Side-chain changes in an antibody Fv against a YdhG-like protein

The target is a bacterial YdhG-like domain-containing protein: MPSTVEEYLESLPEDRRGIVSELRRVILDNLPEGYEEGFQYGMIGYYIPLQRYPATYNKQALSYVALASQKNHLSLYLMGVYANPGGEVEFRDRWAATGKKLDMGKSCVRFRKLEDLPLDLIAETVAGVSVDDYIARYESSRSR

The starting Fv, with its heavy chain (HC) and light chain (LC) each numbered sequentially, is: VH: EVTLKESGPALVKPTQTLTLTCTFSGFSESIFMMHAGWIRQPPGKALEWLANILLFDLPIYNPSLKNRLTISKDTSKNQVVLTMTNMDPVDTATYYCARITDEGLDVWGQGTMVTVSS VL: DIQMTQSPSSLSASVGDRVTITCLASEDIDDRLAWYQQKPGKAPKLLIYAADNLESGVPSRFSGSGSGTDYTLTISSLQPEDFATYYCQQDLTSRWTFGGGTKVEIK

Structure prediction before any mutation:
């Protein structure tokens, strides 16, 4: 079982490694300051470290983005889409405007090739929620 | 074989807070890595989605139930918990929990009837 | 908000009949539609996912079809155990909605 992002990448078939590596670069280039990368739950995860925000319900770091190669597809989890009211509708509308088909499962975008993704929209989505704003939205959802 | 069971009070007074628990059994992985949801059905009426709790404890709520719902996982007890505040007689329904997969709601609990009356 | 309109709201049919139930979405849901069967006093049971995929263990007399906004559940030869209420559900957005249900009764 891999324990690092690098070990995970080495464990992938060559075609999947190339796709995951390219998307990883897009994520890292656009990730707001304060998020960290690690290998968690069988995925490359991007999260707020517990040192910064320990007060989660499950005692786990708040996940912001996750990326995984699955058997028949790849999965990209974009939690920032759900951070603001109307964020999911806006995301779907902007995706539709690119002319590309959106295959969105439960909280994740499914895809098979980088060409399936509007990378500019992905980059903007990754950049879209600061650590402070994500914490504030999490706390607001919990204080209801 | 995964099974789900709802538990909670059968009778609630108006304005009280309802807490429902969904207990997962018969699986080998942590419920942290599972998606789950709550659905209700008033007597003789259609199904209404309430809330989901997804991978990474991401909660998603029915916006029509503004600020009344809280959903969480208790991985140490294999439970998903729903809290609904300010109960009203119109909230009388059978409440179901279900496992969510890419296919849909593939495993449901048996449901628990909650009556809200004075 | 995506509204799901099922028709008919009820129907009467005999064992062996071909039954068709329709579900109309208020906007294109890109095949993100599931069908559930519910018998009295029981929880719903998943029959069809992603418009036309049969859930494991569901008899082949059940089938789903459609695209865009128009979807159909078909029971090719109704059996006694198929008398139930059927619900469609969209999961295109995180704000899931169910159809109003179709009750299939003995004629």
């Amino acid at each position: 079982m891999p324990s690092t992002v690098e070990e995970y990448l080495e464990s992938l078939p060559e075609d999947r490694r190339g796709i995951v590596s390219e998307l990883r670069r897009v994520i890292l280039d656009n990730l707001p300051e304060g998020y960290e990368e690690g290998f968690q739950y069988g995925m490359i995860g991007y999260y707020i470290p517990l040192q910064r925000y320990p007060a989660t319900y499950n005692k786990q770091a708040l996940s912001y983005v996750a990326l995984a190669s699955q058997k028949n597809h790849l999965s990209l989890y974009l939690m920032g889409v759900y951070a603001n009211p109307g964020g999911e509708v806006e995301f779907r509308d902007r995706w539709a405007a690119t002319g590309k088909k959106l295959d969105m499962g439960k909280s994740c975008v499914r895809f098979r090739k980088l060409e399936d993704l509007p990378l500019d929209l992905i980059a903007e989505t990754v950049a879209g929620v600061s650590v402070d704003d994500y914490i504030a939205r999490y706390e607001s959802s919990r204080s209801r | 074989e995964v099974t789900l069971k709802e538990s909670g009070p059968a009778l609630v007074k108006p304005t009280q807070t309802l807490t429902l628990t969904c207990t997962f059994s018969g699986f080998s992985e942590s419920i942290f890595m599972m998606h789950a949801g709550w659905i209700r059905q008033p007597p003789g009426k259609a199904l209404e989605w309430l809330a989901n709790i997804l991978l990474f404890d991401l909660p998603i709520y029915n916006p029509s139930l503004k600020n009344r719902l809280t959903i969480s996982k208790d991985t140490s007890k294999n439970q998903v918990v729903l809290t609904m505040t300010n109960m009203d007689p119109v909230d009388t329904a059978t409440y179901y929990c279900a496992r969510i997969t890419d296919e849909g709601l593939d495993v449901w609990g048996q449901g628990t009837m909650v009556t809200v009356s004075s | 908000d995506i509204q799901m309109t099922q028709s008919p709201s009820s129907l009467s049919a005999s064992v062996g009949d071909r039954v068709t139930i329709t579900c109309l979405a208020s906007e294109d849901i890109d095949d993100r539609l599931a069908w559930y069967q519910q018998k009295p006093g029981k929880a719903p049971k998943l029959l069809i996912y992603a418009a036309d995929n049969l859930e494991s263990g569901v008899p082949s007399r059940f089938s789903g079809s459609g695209s865009g906004t128009d979807y159909t559940l078909t029971i090719s030869s109704l059996q006694p155990e198929d008398f139930a209420t059927y619900y469609c559900q969209q999961d295109l957005t995180s704000r899931w909605t169910f159809g109003g249900g179709t009750k299939v009764e003995i004629k």

All structures, and all judgments of whether a change strengthens, weakens or preserves binding, are computed rather than measured.

The first variant, HC Gly104→Tyr, gives a large predicted loss against the starting design, our template. This CDR-H3 glycine just grazes target Lys106, and the variant cannot be placed reliably on the target. There may be too little room for a ring, or the loop may need glycine's flexibility.

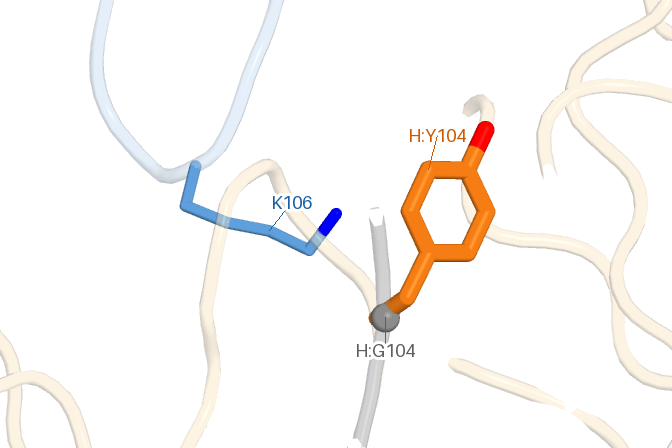
HC Gly104→Tyr is overlaid on the template's pose near target Lys106, with the old side chain gray, the new one orange and target residues blue. Dashes in these pictures mark polar contacts in a single prediction; the discussion ignores those that don't recur across predictions.

Combining HC Phe56→Leu with LC Asp30→Arg makes a poorer predicted binder. In CDR-H2, Phe56 nestles among target Tyr41, Met43, Ser63, Ala66, Tyr77 and Met79, while Asp30 in CDR-L1 only skims target Lys101 and Leu102. Leucine may fill that largely hydrophobic pocket less well, but the new contacts are uncertain and either change could be responsible.

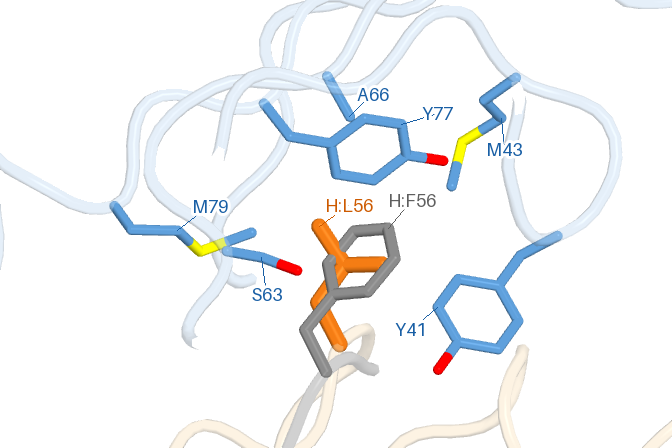
HC Phe56→Leu is shown among target Tyr41, Met43, Ser63, Ala66, Tyr77 and Met79.

HC Ile100→Gln with LC Ser94→Trp is computed to be strongly unfavorable. Ile100 in CDR-H3 rests against target Lys106. Serine at 94 in CDR-L3 lies against target Tyr82 and hydrogen bonds to target Glu88 through both backbone and side chain. No dependable complex emerges, but glutamine is more polar than isoleucine and tryptophan replaces a small hydroxyl with a bulky ring, so either could disturb the fit.

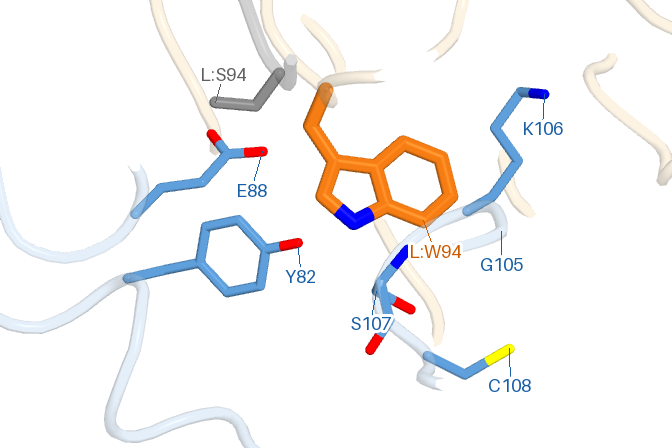
LC Ser94→Trp is overlaid on the template's pose near target Tyr82, Glu88 and Gly105 through Cys108.

For HC Leu55→Val with HC Ile60→Ala, the predicted effect is negative. These CDR-H2 residues lean on target Tyr77 and Tyr82, respectively. Both changes remove nonpolar surface, and valine also branches closer to the backbone. With the variant's placement unclear, the cause stays open.

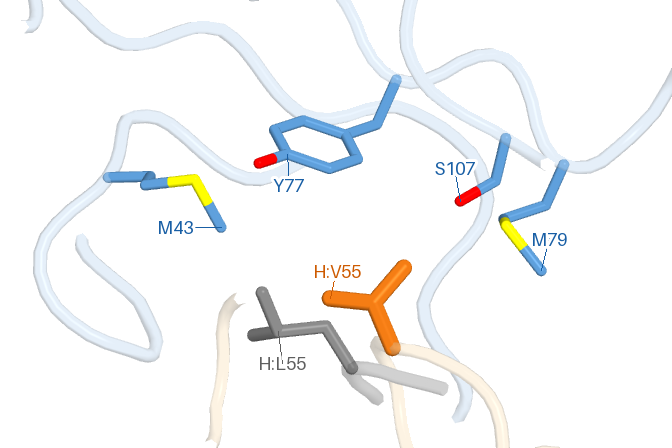
HC Leu55→Val is shown with target Met43, Tyr77, Met79 and Ser107.

Pairing HC His35→Ala with HC Asp57→Asn brings a large predicted loss. His35 in CDR-H1 lightly brushes target Lys106 and Ser107, and Asp57 in CDR-H2 sits against target Asn58 and hydrogen bonds to it. The variant has no trustworthy structure, so the missing ring and the missing charge are both possible causes.

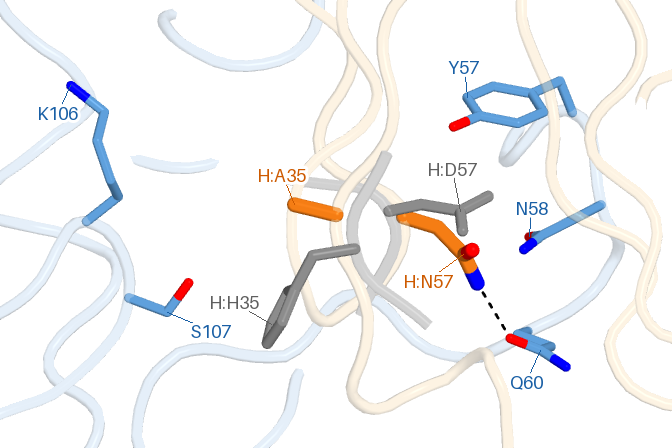
HC Asp57→Asn and HC His35→Ala are shown with target Tyr57, Asn58, Gln60, Lys106 and Ser107.

HC Phe56→Leu alone is a much poorer predicted binder. Although its new contacts cannot be assigned, this suggests that the pocket around target Tyr77 and Met79 needs a broad, flat ring and that hydrophobicity is not enough. The milder loss when LC Asp30→Arg accompanies it hints at some compensation, which the contacts do not explain.

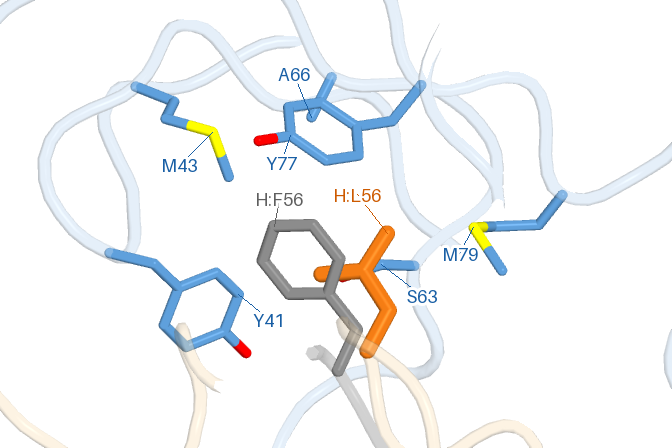
HC Phe56→Leu is shown with target Tyr41, Met43, Ser63, Ala66, Tyr77 and Met79.

HC Pro59→Gly together with LC Leu92→Val is computed to be unfavorable. Pro59 in CDR-H2 hardly reaches target Ser141, whereas Leu92 in CDR-L3 lies along target Arg92 and makes a backbone hydrogen bond to it. How the variant sits is uncertain. Glycine may loosen its loop, or the shorter valine may cover less of the arginine.

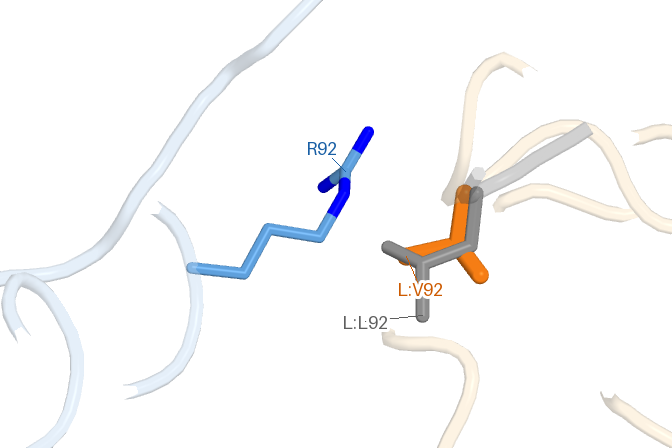
LC Leu92→Val is overlaid on the template's pose beside target Arg92.

HC Thr101→Lys with LC Trp96→Glu gives a large predicted gain. In CDR-L3, tryptophan simply lies against target Lys106, whereas glutamate forms a salt bridge with it. In CDR-H3, Thr101 grazes the same lysine, and its replacement has no lasting target contact. HC Leu54 also loses touch with target Ser107. Charge pairing is a plausible explanation, but neither change is tested alone, so the gain belongs to the pair. This variant becomes the template.

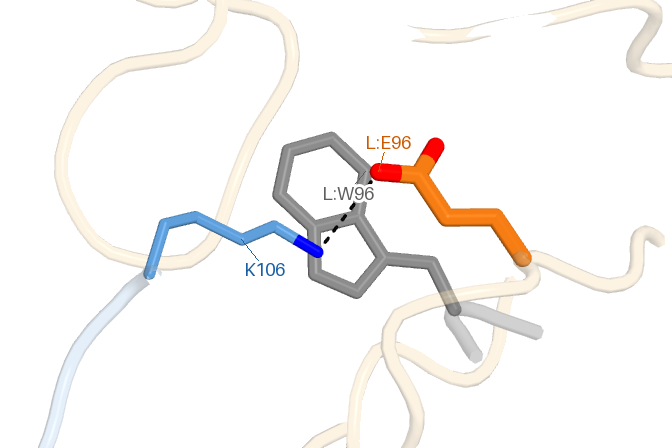
LC Trp96→Glu is shown beside target Lys106.

On this template, HC Met33→Thr with HC Phe56→Met has a strongly negative predicted effect. Position 33 in CDR-H1 shifts from target Tyr41 to Met43, while methionine at 56 keeps the ring's contacts with target Ser63, Ala66, Tyr77 and Met79. HC His35 gains a hydrogen bond to the backbone of target Lys106 and HC Leu58 reaches target Met79, but HC Phe32 leaves target Gln60. A flexible chain may touch the same residues as a ring without fitting as snugly, though the threonine could also be at fault.

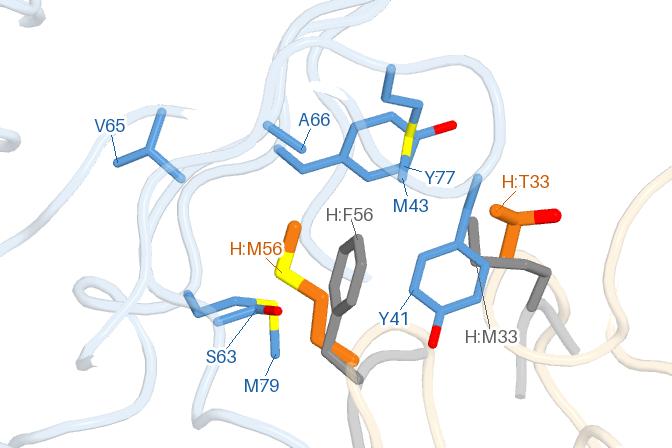
HC Phe56→Met and HC Met33→Thr are shown with target Tyr41, Met43, Ser63, Ala66, Tyr77 and Met79.

HC Asp57→Asn by itself makes a far poorer predicted binder. Aspartate rests on target Tyr57 and hydrogen bonds to target Asn58, while asparagine makes only glancing contact with target Asn58, Gln60 and Tyr138. LC Ser94 also loses its side-chain hydrogen bond to target Glu88, and LC Arg32 comes near the like charge of target Lys106. Since aspartate and asparagine are almost the same size, the carboxylate probably matters.

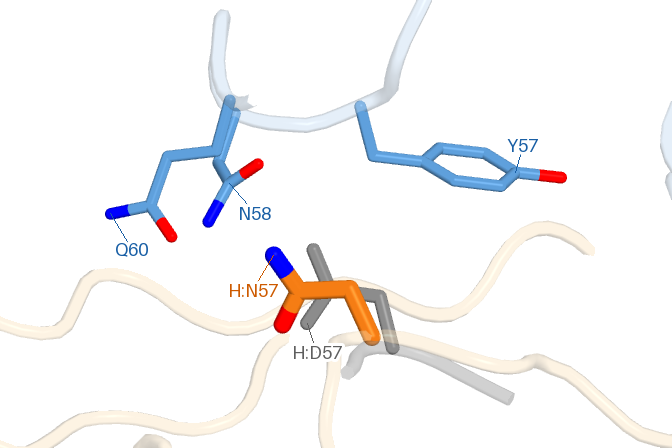
HC Asp57→Asn is shown with target Tyr57, Asn58 and Gln60.

With HC Asp57→Glu there is a predicted loss, though a smaller one than with asparagine. Glutamate keeps the contact with target Tyr57 and the hydrogen bond to target Asn58, and HC Leu58 meets target Met79. Retaining the charge seems to limit the damage, while the extra methylene may make the geometry less comfortable.

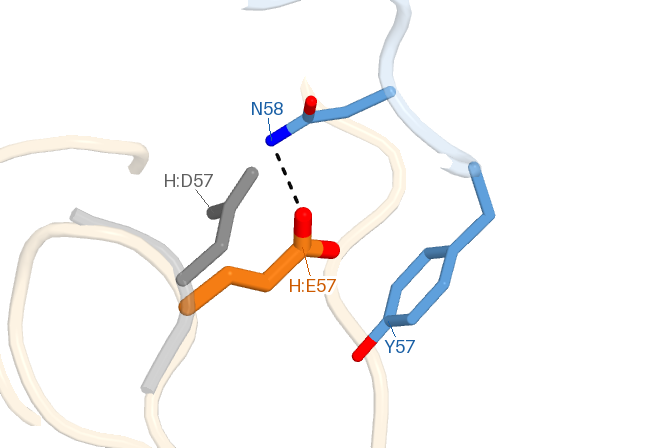
HC Asp57→Glu is shown with target Tyr57 and Asn58.

HC Glu103→Trp leaves predicted binding about the same. This CDR-H3 glutamate has no consistent partner on the target, and tryptophan merely skims target Asp103. The position appears peripheral, and the change is not kept.

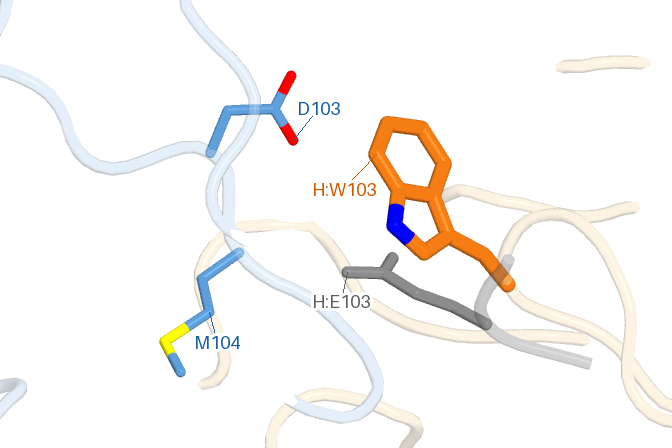
HC Glu103→Trp is shown near target Asp103 and Met104.

HC Phe32→Tyr with HC Phe56→Gly is computed to be highly unfavorable. Phe32 in CDR-H1 lies against target Tyr41 and Gln60, and Phe56 occupies the pocket by target Tyr77 and Met79. No reliable arrangement is found for the variant. An emptied pocket would fit the earlier results, although the added hydroxyl at 32 may contribute.

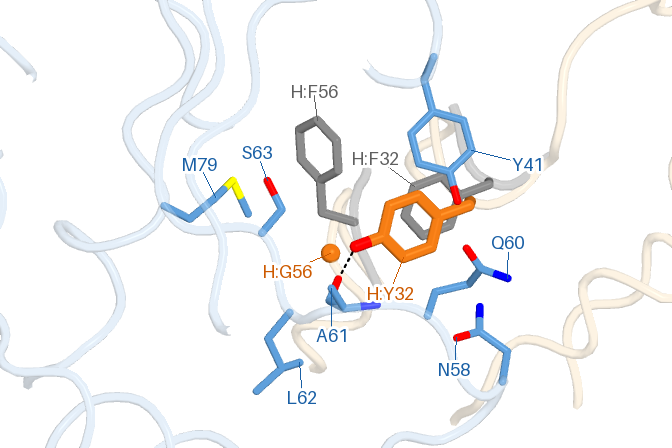
HC Phe32→Tyr and HC Phe56→Gly are shown with target Tyr41, Asn58, Gln60, Ser63 and Met79.

HC Asp57→Ser produces a large predicted loss. Serine still touches target Tyr57 and hydrogen bonds to target Asn58, and it adds a backbone hydrogen bond to that tyrosine. HC His35, Ile53 and Leu58 gain contacts too. However, LC Ser94 loses its hydrogen bonds to target Glu88, and LC Arg32 its bond to the backbone of target Met104. Both neutral replacements fare worse than glutamate, which suggests a preference for negative charge, though no salt bridge explains it.

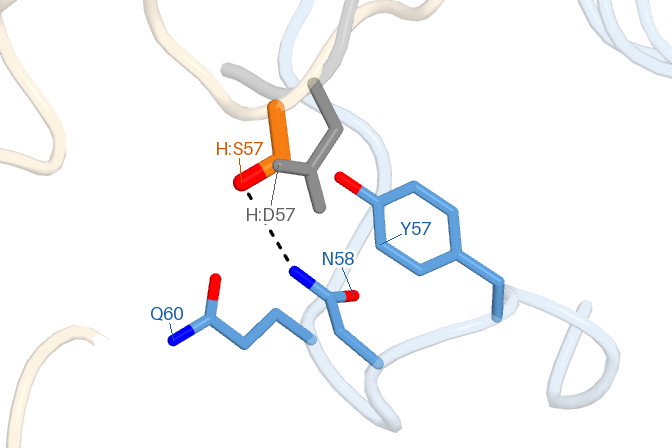
HC Asp57→Ser is shown with target Tyr57, Asn58 and Gln60.

For HC Leu54→Asp with HC Phe56→Asp, the predicted effect is strongly negative. In the template, Leu54 in CDR-H2 rests against target Lys106 and Phe56 fills its pocket. The new contacts are unknown, but burying a carboxylate by target Ala66 and Met79 would probably be costly, whatever an acid near the lysine might offer.

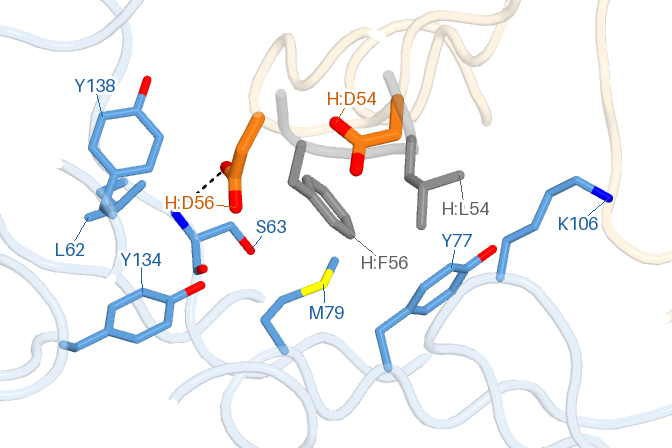
HC Phe56→Asp and HC Leu54→Asp are shown with target Leu62, Ser63, Tyr77, Met79 and Lys106.

HC Ile60→Gln is computed to be roughly neutral. Isoleucine has no persistent contact in this template, and glutamine only brushes target Lys106. HC Leu58 meets target Met79, and HC Glu103 gains a salt bridge with target Arg110 but approaches the like charge of target Asp103. LC Ser94 loses its backbone hydrogen bond to target Glu88. These shifts may cancel, and the template stays.

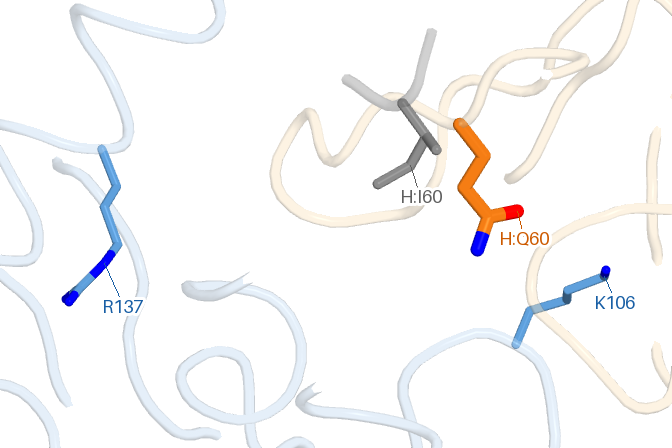
HC Ile60→Gln is shown with target Lys106 and Arg137.

HC Leu55→Ala is a better predicted binder. Leucine leans on target Tyr77, whereas alanine scarcely reaches target Tyr77 and Ser107. Framework residue HC Lys73 gains a backbone hydrogen bond to target Tyr57, while HC Phe32 loses contact with target Gln60. A smaller side chain may let the loop settle differently. The earlier loss with valine need not conflict with this, since valine is branched and came with HC Ile60→Ala. The alanine at 55 is kept.

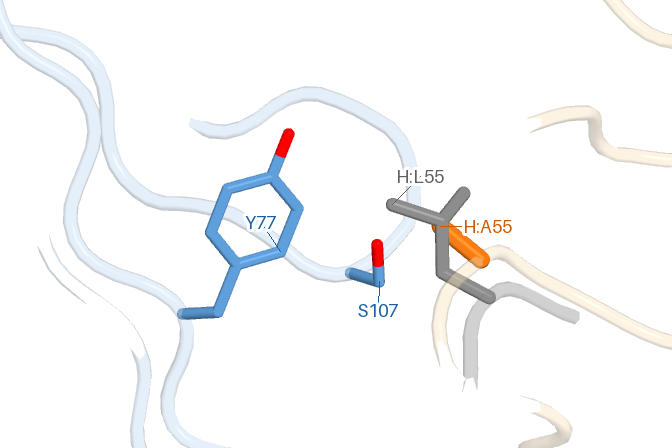
HC Leu55→Ala is shown with target Tyr77 and Ser107.

The best design overall carries HC Leu55→Ala, HC Thr101→Lys and LC Trp96→Glu. It is a far better predicted binder than the start, with a confidently modelled interface. Its sequence is: VH: EVTLKESGPALVKPTQTLTLTCTFSGFSESIFMMHAGWIRQPPGKALEWLANILAFDLPIYNPSLKNRLTISKDTSKNQVVLTMTNMDPVDTATYYCARIKDEGLDVWGQGTMVTVSS VL: DIQMTQSPSSLSASVGDRVTITCLASEDIDDRLAWYQQKPGKAPKLLIYAADNLESGVPSRFSGSGSGTDYTLTISSLQPEDFATYYCQQDLTSRETFGGGTKVEIK

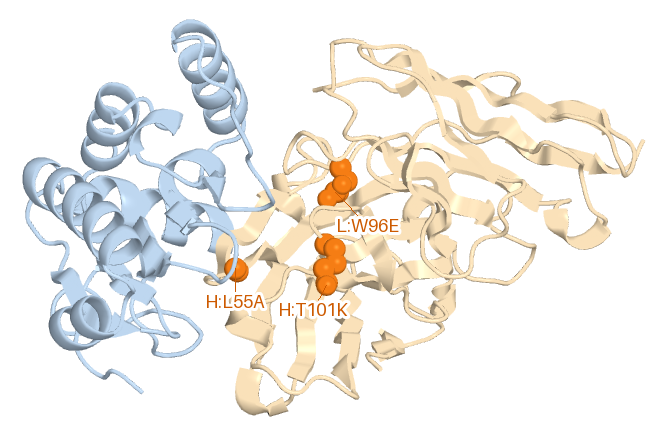
The final complex is shown with the target pale blue, the binder pale orange and the side chains that differ from the start as orange spheres.

Against this target, the predictions favor phenylalanine at HC 56, in the pocket formed by target Met43, Ser63, Ala66, Tyr77 and Met79. They favor aspartate at HC 57, hydrogen bonded to target Tyr57 and Asn58, and a small alanine at HC 55. They also favor glutamate at LC 96, facing target Lys106, as tested together with lysine at HC 101. HC Ile100, LC Leu92 and LC Ser94 meet target Lys106, Arg92 and Glu88, respectively, and seem worth keeping, though that evidence comes from paired changes. HC 60 and 103 tolerate the replacements tried. What the predictions disfavor is removing the ring at HC 56, neutralizing or lengthening the acid at HC 57, and putting a bulky ring in place of HC Gly104.